# Shaping a minibinder for L-threonylcarbamoyladenylate synthase

The target was a bacterial L-threonylcarbamoyladenylate synthase.

Target sequence: MFKPADILAIGDQLVQEGVGIFPFDTLLGITGVVSESVIQRIQYIKNRQDQPFILILPEWDQLTDWVAPLSTQQERILKYYWPAPITFIFKKHDRVPDYVTCSKSTIAIRMVEFLPVNFLLEYLKKPVLSTSVNITGEPSCMTVADCPDTIVSQMDFVLDSCKSLYHQPSTIVDLSSEEPICLRQGVIPYETI

Starting binder sequence: QLSLAERRRRRRRIRRLFRSLDREDKEEVLDFLADKFVDEEFNEEAEEKIEEILEEILERNRQ

Backbone model:
């Protein structure tokens, strides 16, 4: 088990392509860096091959590496909400490898405001992937104690002593087409601006 | 007690200050948290204390 003092050591594990359970503002997430081997390993652990991850973005200036050019309206929406417990789905940049998105044309991204995540990302200076802590088809785990032993035993790290803030999933809004579409009302309300 | 907007501004400031630290100073902040907030949430009290230690380290570095 890891403690808050271990966040930099967790960052070192991530650089070495380790995967683990990390608390987000919303819920616990299985977390790893963006690489094909990490993604394949998490898919194996979750027994799921086609579920895309959420990209956790450390800084605004990295967004254009991952998404197709945004309209002025899309940029305005993002700046109104982010950083917040809201996930946006974008048309992915052509350079984004298919393994990142499970061959989909879209990518899901968040900018998080939660100090454990923010400290980790300030150390890493690059995004991480996150996905729910569950075997596919089963409910997400709220605490490490609720997590299946088959998942926990395969983790390189587990940060157990920090709690998530909201205990609810993020709101999801699809920005990949001309009109924004709220796919899920989560922690915060989405309202047309 | 701070509003949501005020807490959000504090968190942005904390993030900016932490970013400016070298690894050793980052470890000092995280060690302080481990000593003070064993098994506790990152709540408003924790955020305030993080901000205080960040300011002390940065003032020390300016000397």
């Amino acid at each position: 088990m890891f403690k808050p003092a271990d966040i930099l050591a967790i960052g070192d594990q991530l650089v070495q392509e380790g995967v683990g359970i990390f608390p987000f503002d919303t819920l616990l997430g299985i977390t790893g860096v963006v690489s094909e081997s990490v993604i394949q390993r998490i898919q194996y652990i979750k027994n799921r091959q086609d579920q895309p991850f959420i990209l956790i973005l450390p800084e605004w200036d990295q967004l254009t590496d991952w998404v197709a050019p945004l309209s002025t309206q899309q940029e305005r929406i993002l700046k109104y909400y982010w950083p917040a417990p809201i996930t946006f789905i974008f048309k992915k940049h052509d350079r984004v490898p298919d393994y990142v998105t499970c061959s989909k044309s879209t990518i899901a991204i968040r900018m998080v405001e939660f100090l454990p995540v923010n400290f980790l990302l300030e150390y890493l200076k690059k995004p991480v992937l996150s996905t729910s802590v569950n075997i596919t088809g089963e409910p997400s785990c709220m605490t490490v104690a609720d997590c299946p032993d088959t998942i926990v035993s395969q983790m390189d790290f587990v940060l157990d002593s920090c709690k998530s803030l909201y205990h609810q999933p993020s709101t999801i809004v699809d920005l990949s087409s001309e009109e924004p579409i709220c796919l899920r009302q989560g922690v915060i309300p989405y309202e047309t601006i | 007690q701070l509003s949501l907007a005020e807490r959000r501004r504090r968190r942005r400031r904390i993030r900016r200050l932490f970013r400016s630290l070298d690894r050793e100073d980052k470890e000092e902040v995280l060690d302080f948290l481990a000593d003070k907030f064993v098994d506790e949430e990152f709540n408003e009290e924790a955020e305030e204390k993080i901000e205080e230690i960040l300011e002390e380290i940065l003032e020390r570095n300016r000397q």

All structures and effects on binding described here were predicted by computer rather than measured.

## The first helix at target Phe119 and Glu122

Trial 1 introduced Phe18→Ile + Arg19→Tyr into the binder's first helix, and predicted binding was far weaker. Binder Phe18 had rested against target Phe119 and Glu122, while binder Arg19 formed a salt bridge with that same glutamate. The mutant could not be placed reliably on the target, so its contacts were unknown. Losing an aromatic contact and a charge pair together was a plausible cause, but the two effects could not be separated. The starting design remained the baseline.

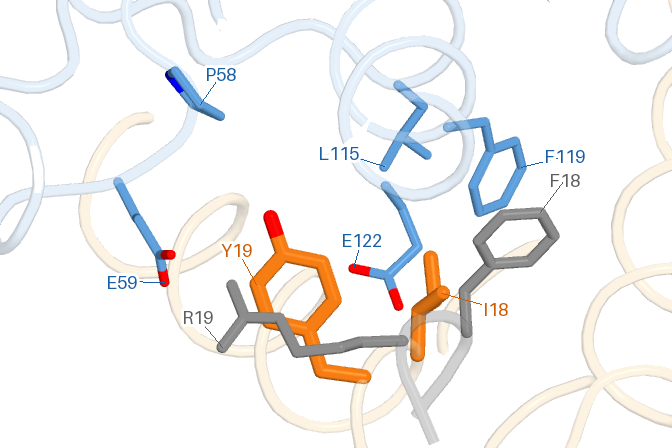
Binder Phe18→Ile + Arg19→Tyr, with old side chains in gray, new ones in orange, and target Pro58, Glu59, Leu115, Phe119 and Glu122 in blue. Each close-up shows one of several predicted models, with close polar atoms joined by dashes; a bond that most other predictions lack is treated as absent in the text.

## The hydrophobic face and its rim

In trial 2, Ala34→Gly in the binder's second helix was predicted to boost binding greatly. The alanine had leaned on target Ala5, whereas glycine only grazed target Pro4. Elsewhere, binder Lys26 reached target Leu8, and the backbones of binder Asp39 and target Ser161 formed a hydrogen bond, while binder Glu41, Glu47 and Ile50 lost contacts. Glycine usually costs a helix some stability, but removing the methyl group may have let this one settle more comfortably against the target. The mutant became the baseline.

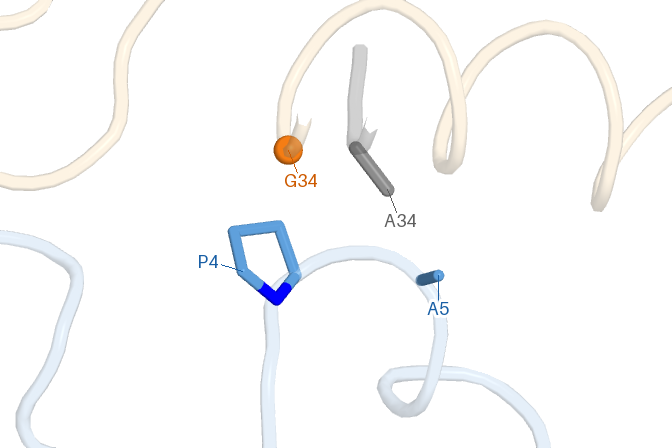
Binder Ala34→Gly beside target Pro4 and Ala5.

Trial 3 added Arg11→Phe + Leu33→Trp, and predicted binding was stronger. On the binder's first helix, Arg11 had formed a salt bridge with target Glu113; the phenylalanine instead lay across target Glu113, Phe114 and Leu115. On the second helix, binder Leu33 had touched only target Phe119, whereas tryptophan also reached target Pro4, Ile7, Pro116 and Cys162. Both rings probably buried more nonpolar surface, although neither was tested alone. Both were carried forward.

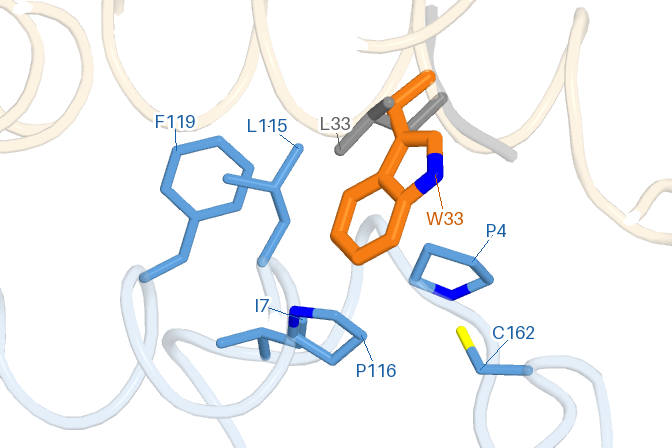
Binder Leu33→Trp among target Pro4, Ile7, Leu115, Pro116, Phe119 and Cys162.

Glu27→Gln + Phe42→Asp, in trial 4, was predicted to boost binding. On the binder's second helix, Glu27 had merely brushed target Leu8, and glutamine made a hydrogen bond to the backbone of target Ala5. Its amide can donate such a bond, which a charged carboxylate cannot. In the binder's loop, Asp42 gave up the phenylalanine's contacts with target Phe114, Pro116 and Leu165, while binder Val29 and Ile50 came against target Phe119. The gains apparently outweighed the lost ring, and the pair entered the baseline.

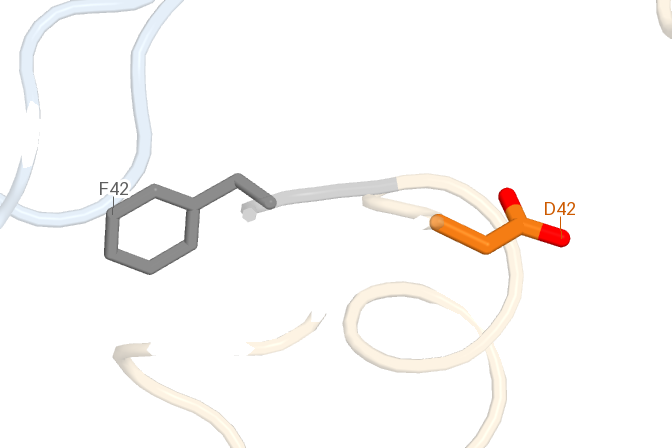
Binder Phe42→Asp, with the old binder superimposed on the new pose and no target residue near enough to draw.

## The second helix along target Ala5, Ile7 and Leu8

Trial 5 combined Phe18→Leu + Leu30→Phe, and predicted binding was much weaker. Binder Leu18 still met target Phe119 and Glu122. Binder Phe30 kept the leucine's contacts with target Ile7, Leu8 and Phe119 and added target Ala5. However, binder Arg15 no longer lay against target Asn118 and Glu122, and binder Arg19 left target Lys125. Moving bulk from one helix to the other may have disturbed how the pair sat on the surface. Neither mutation was kept.

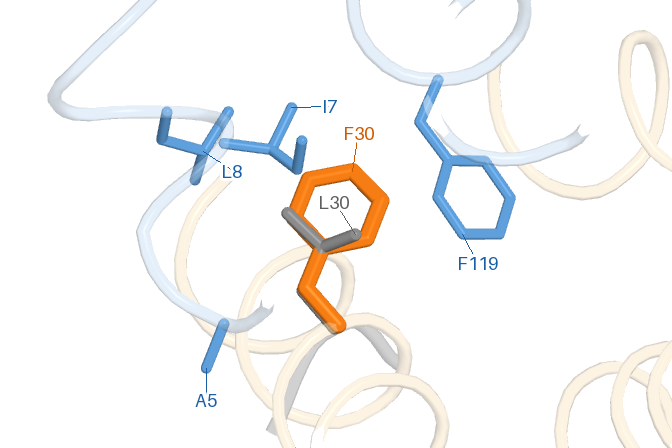
Binder Leu30→Phe with target Ala5, Ile7, Leu8 and Phe119.

Leu30→Ala, alone in trial 6, was predicted to diminish binding. The leucine had bridged target Ile7, Leu8 and Phe119, but alanine reached only target Ala5. A methyl group was probably too small to cover this hydrophobic patch, even though binder Gln27 now touched target Leu8. The baseline kept its leucine.

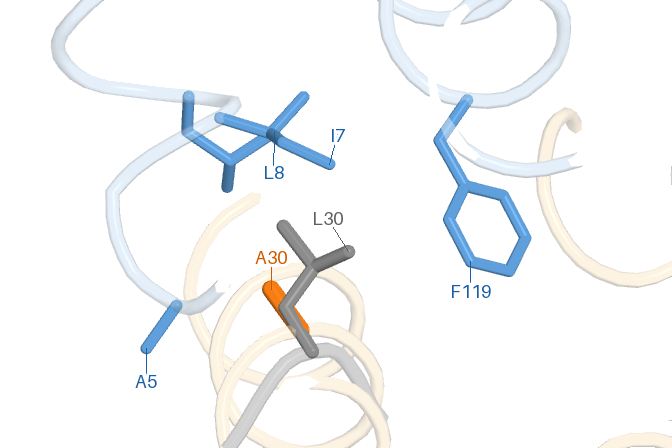
Binder Leu30→Ala facing target Ala5, Ile7, Leu8 and Phe119.

With Lys26→Met in trial 7, predicted binding was essentially unchanged. Both side chains lay against target Leu8, and methionine also met target Tyr123. The hydrocarbon stem of lysine may already have supplied what this position needed, and the mutation was not adopted.

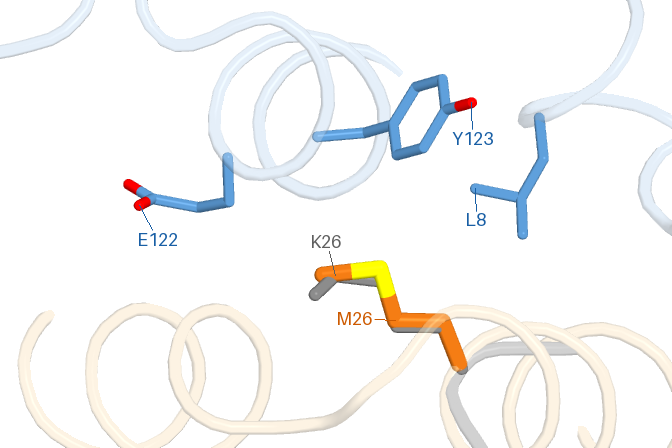
Binder Lys26→Met near target Leu8, Glu122 and Tyr123.

Trial 8 tested Gln27→Val + Asp31→Val, which was predicted to diminish binding sharply. Binder Val27 lost the hydrogen bond to the backbone of target Ala5 and only skimmed target Leu8. Binder Val31 rested on target Pro4, whereas the aspartate had scarcely reached target Ala5. The missing hydrogen bond may have mattered, as may placing two β-branched residues a turn apart in a helix. The baseline stood.

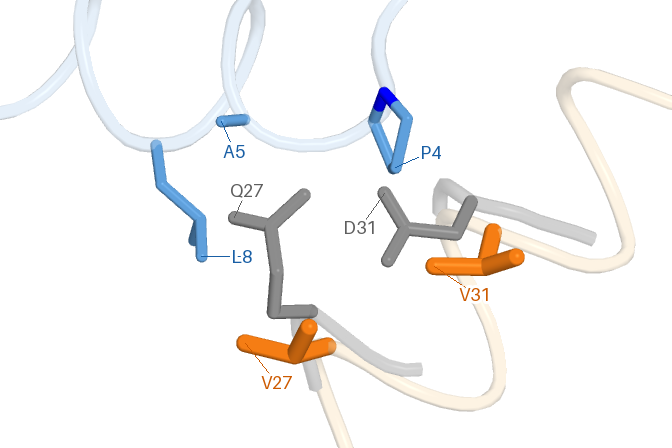
Binder Gln27→Val + Asp31→Val alongside target Pro4, Ala5 and Leu8.

## Aromatic contacts around target Leu115 and Phe119

In trial 9, Trp33→Asp + Phe37→Asp made predicted binding far weaker. Binder Trp33 had nestled among target Pro4, Ile7, Leu115, Pro116, Phe119 and Cys162; aspartate only grazed target Lys3 and Ala5. Binder position 37 had no consistent target contact before or after. The binder shifted, and its Arg8 exchanged hydrogen bonds to the backbone of target Tyr81 and Trp82 for a salt bridge with target Glu113. A carboxylate probably suited the nonpolar site poorly, though two aspartates could also have destabilized the helix. The pair was discarded.

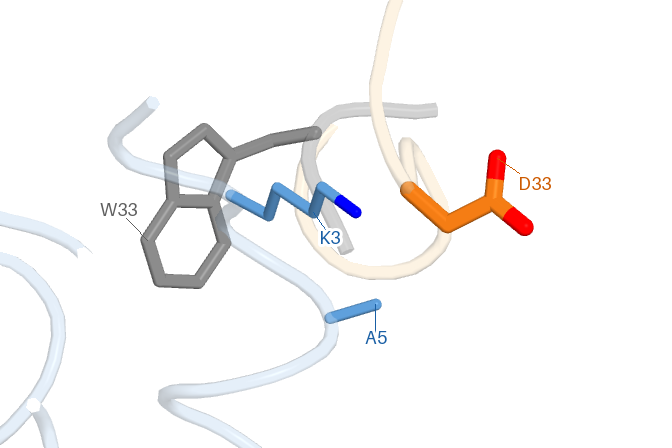
Binder Trp33→Asp near target Lys3 and Ala5, with the old binder superimposed on the new pose.

Phe11→Met + Phe18→Ser, in trial 10, was predicted to diminish binding greatly. Binder Met11 retained target Glu113 and Leu115 but lost the ring's contacts with target Phe114 and Asn118. Binder Ser18 hardly reached target Phe119 and no longer met target Glu122. Binder Arg8, Arg15 and Arg19 also lost packing, suggesting that one or both rings helped seat the whole first helix. Both phenylalanines stayed in the baseline.

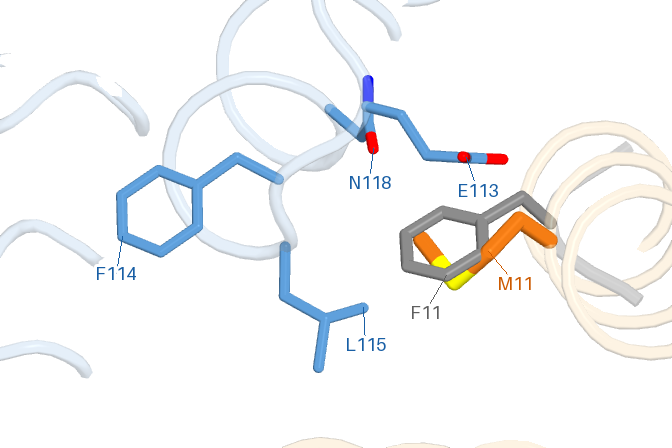
Binder Phe11→Met against target Glu113, Phe114, Leu115 and Asn118.

## Contacts at target Leu115 and Leu165

Trial 11 paired Ile14→Gln + Asn43→His, and predicted binding was weaker. Binder Ile14 had sat against target Leu115, which glutamine only brushed. On the binder's third helix, histidine touched target Leu165 as asparagine had. Replacing a hydrophobic contact with a polar side chain at position 14 seemed the likelier cause, although it was not isolated. Neither change was retained.

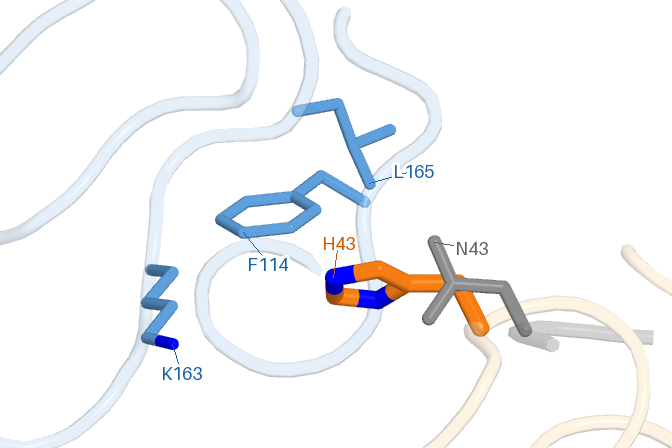
Binder Asn43→His with target Phe114, Lys163 and Leu165.

Asp31→Tyr + Asn43→Arg left predicted binding about the same in trial 12. Binder Tyr31 made fuller contact with target Ala5, and binder Arg43 added a salt bridge to target Glu113 while keeping target Leu165. Meanwhile, binder Arg8 lost its hydrogen bond to the backbone of target Trp82. The changes may have cancelled, or each may have been worth little. The baseline did not change.

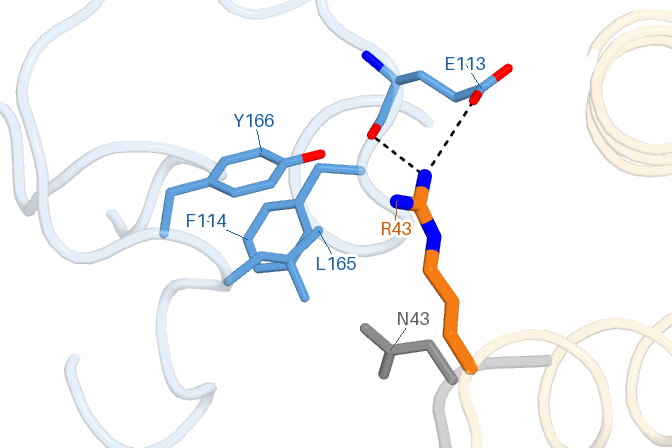
Binder Asn43→Arg among target Glu113, Phe114, Leu165 and Tyr166.

## Across the first and second helices

Trial 13 made Arg19→Gln + Leu30→Ile, with no appreciable change in predicted binding. Binder Gln19 still touched target Lys125 but lacked the arginine's salt bridges to target Glu59 and Glu122. Binder Ile30 preserved the leucine's contacts and added target Ala5. Those salt bridges therefore looked dispensable, although new hydrogen bonds from binder Arg8 to the backbone of target Lys79 and Tyr80 may have compensated. The mutations were not carried forward.

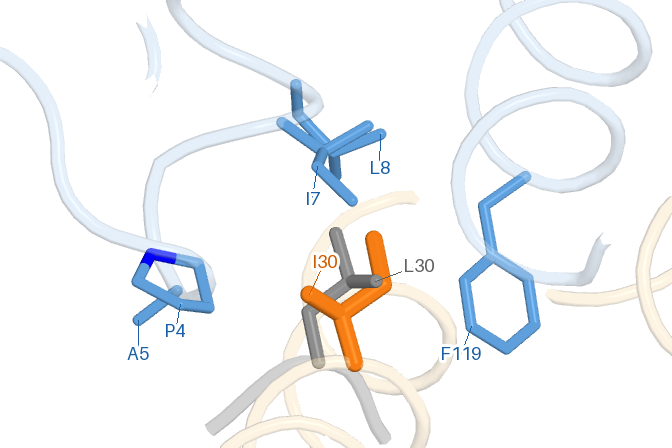
Binder Leu30→Ile beside target Pro4, Ala5, Ile7, Leu8 and Phe119.

For Gln27→Met + Asp31→Trp in trial 14, predicted binding was much weaker. Binder Met27 traded the hydrogen bond to target Ala5 for contacts with target Leu8 and Tyr123, and binder Trp31 only skimmed target Leu8. The binder moved, taking its Arg8 away from target Tyr81, Trp82 and Pro83. As in trial 8, the glutamine's hydrogen bond may have been missed, but both trials also changed binder position 31. The baseline was retained.

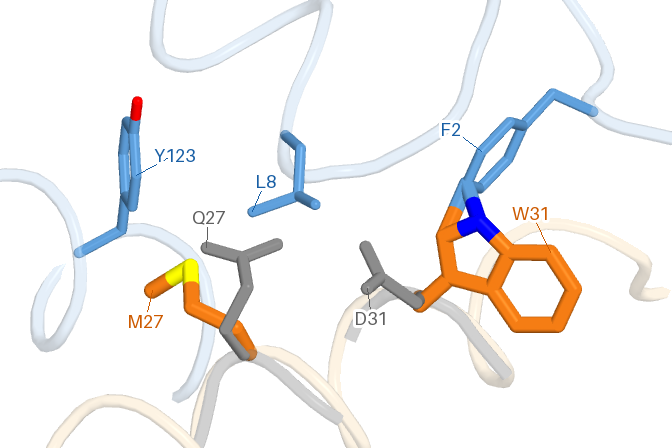
Binder Gln27→Met + Asp31→Trp with target Phe2, Leu8 and Tyr123, the old binder superimposed on the new pose.

In trial 15, Ile14→Tyr + Asn43→Ile was predicted to diminish binding severely. Binder Tyr14 kept only a glancing contact with target Leu115, as did binder Ile43 with target Leu165. Tyrosine may have been too bulky for the isoleucine's place, but these small contact changes did not explain so large a drop. Both were set aside.

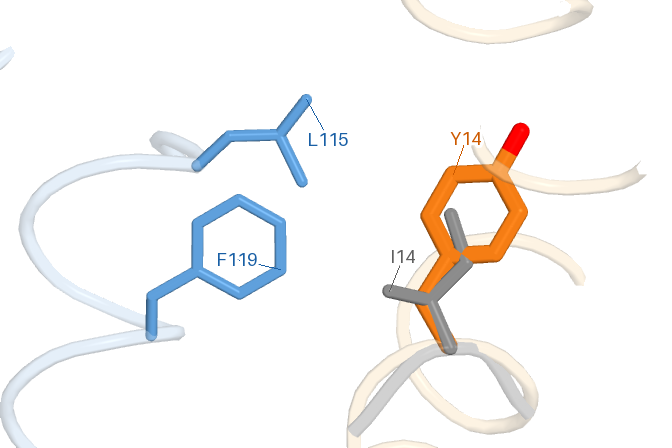
Binder Ile14→Tyr near target Leu115 and Phe119.

## The whole interface

The best design was the one from trial 4, carrying Arg11→Phe + Glu27→Gln + Leu33→Trp + Ala34→Gly + Phe42→Asp. Its interface was modelled with confidence, and its predicted binding was far stronger than that of the starting design.

Final binder sequence: QLSLAERRRRFRRIRRLFRSLDREDKQEVLDFWGDKFVDEEDNEEAEEKIEEILEEILERNRQ

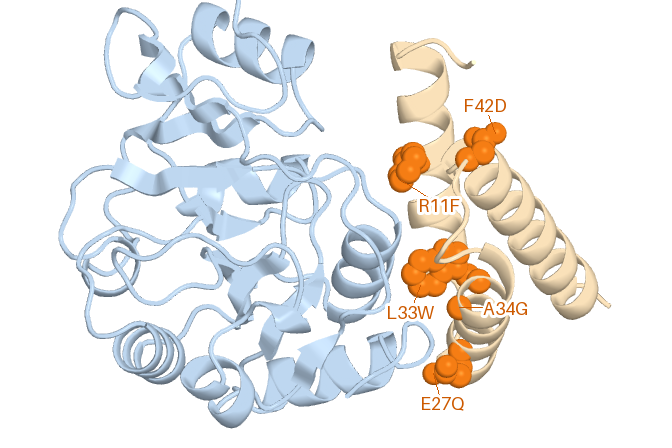
The final complex, with the target pale blue, the binder pale orange and the side chains that differ from the start as orange spheres.

The predictions favored a binder that covered the target's hydrophobic face around Ile7, Leu8, Leu115 and Phe119 with well-fitted side chains. On the binder, that meant aromatic rings at 11, 18 and 33, isoleucine at 14, and leucine or isoleucine at 30. Glycine at 34 was the only gain traced to a single mutation.

Around that core, the favored design placed polar groups against polar partners: binder Gln27 at the backbone of target Ala5, binder Arg8 at the backbone of target Tyr81 and Trp82, and binder Arg15 and Arg23 at target Glu122 and Asp12, respectively. Those three arginines were never mutated, so their importance remained an inference.

Binder positions 19, 26, 31 and 43 tolerated some substitutions, but extra contacts there brought no predicted gain. The predictions disfavored shrinking binder Leu30 to alanine. They also disfavored the paired changes that removed the core rings, put a ring at 30, made 27 nonpolar, or put a polar or bulky residue at 14.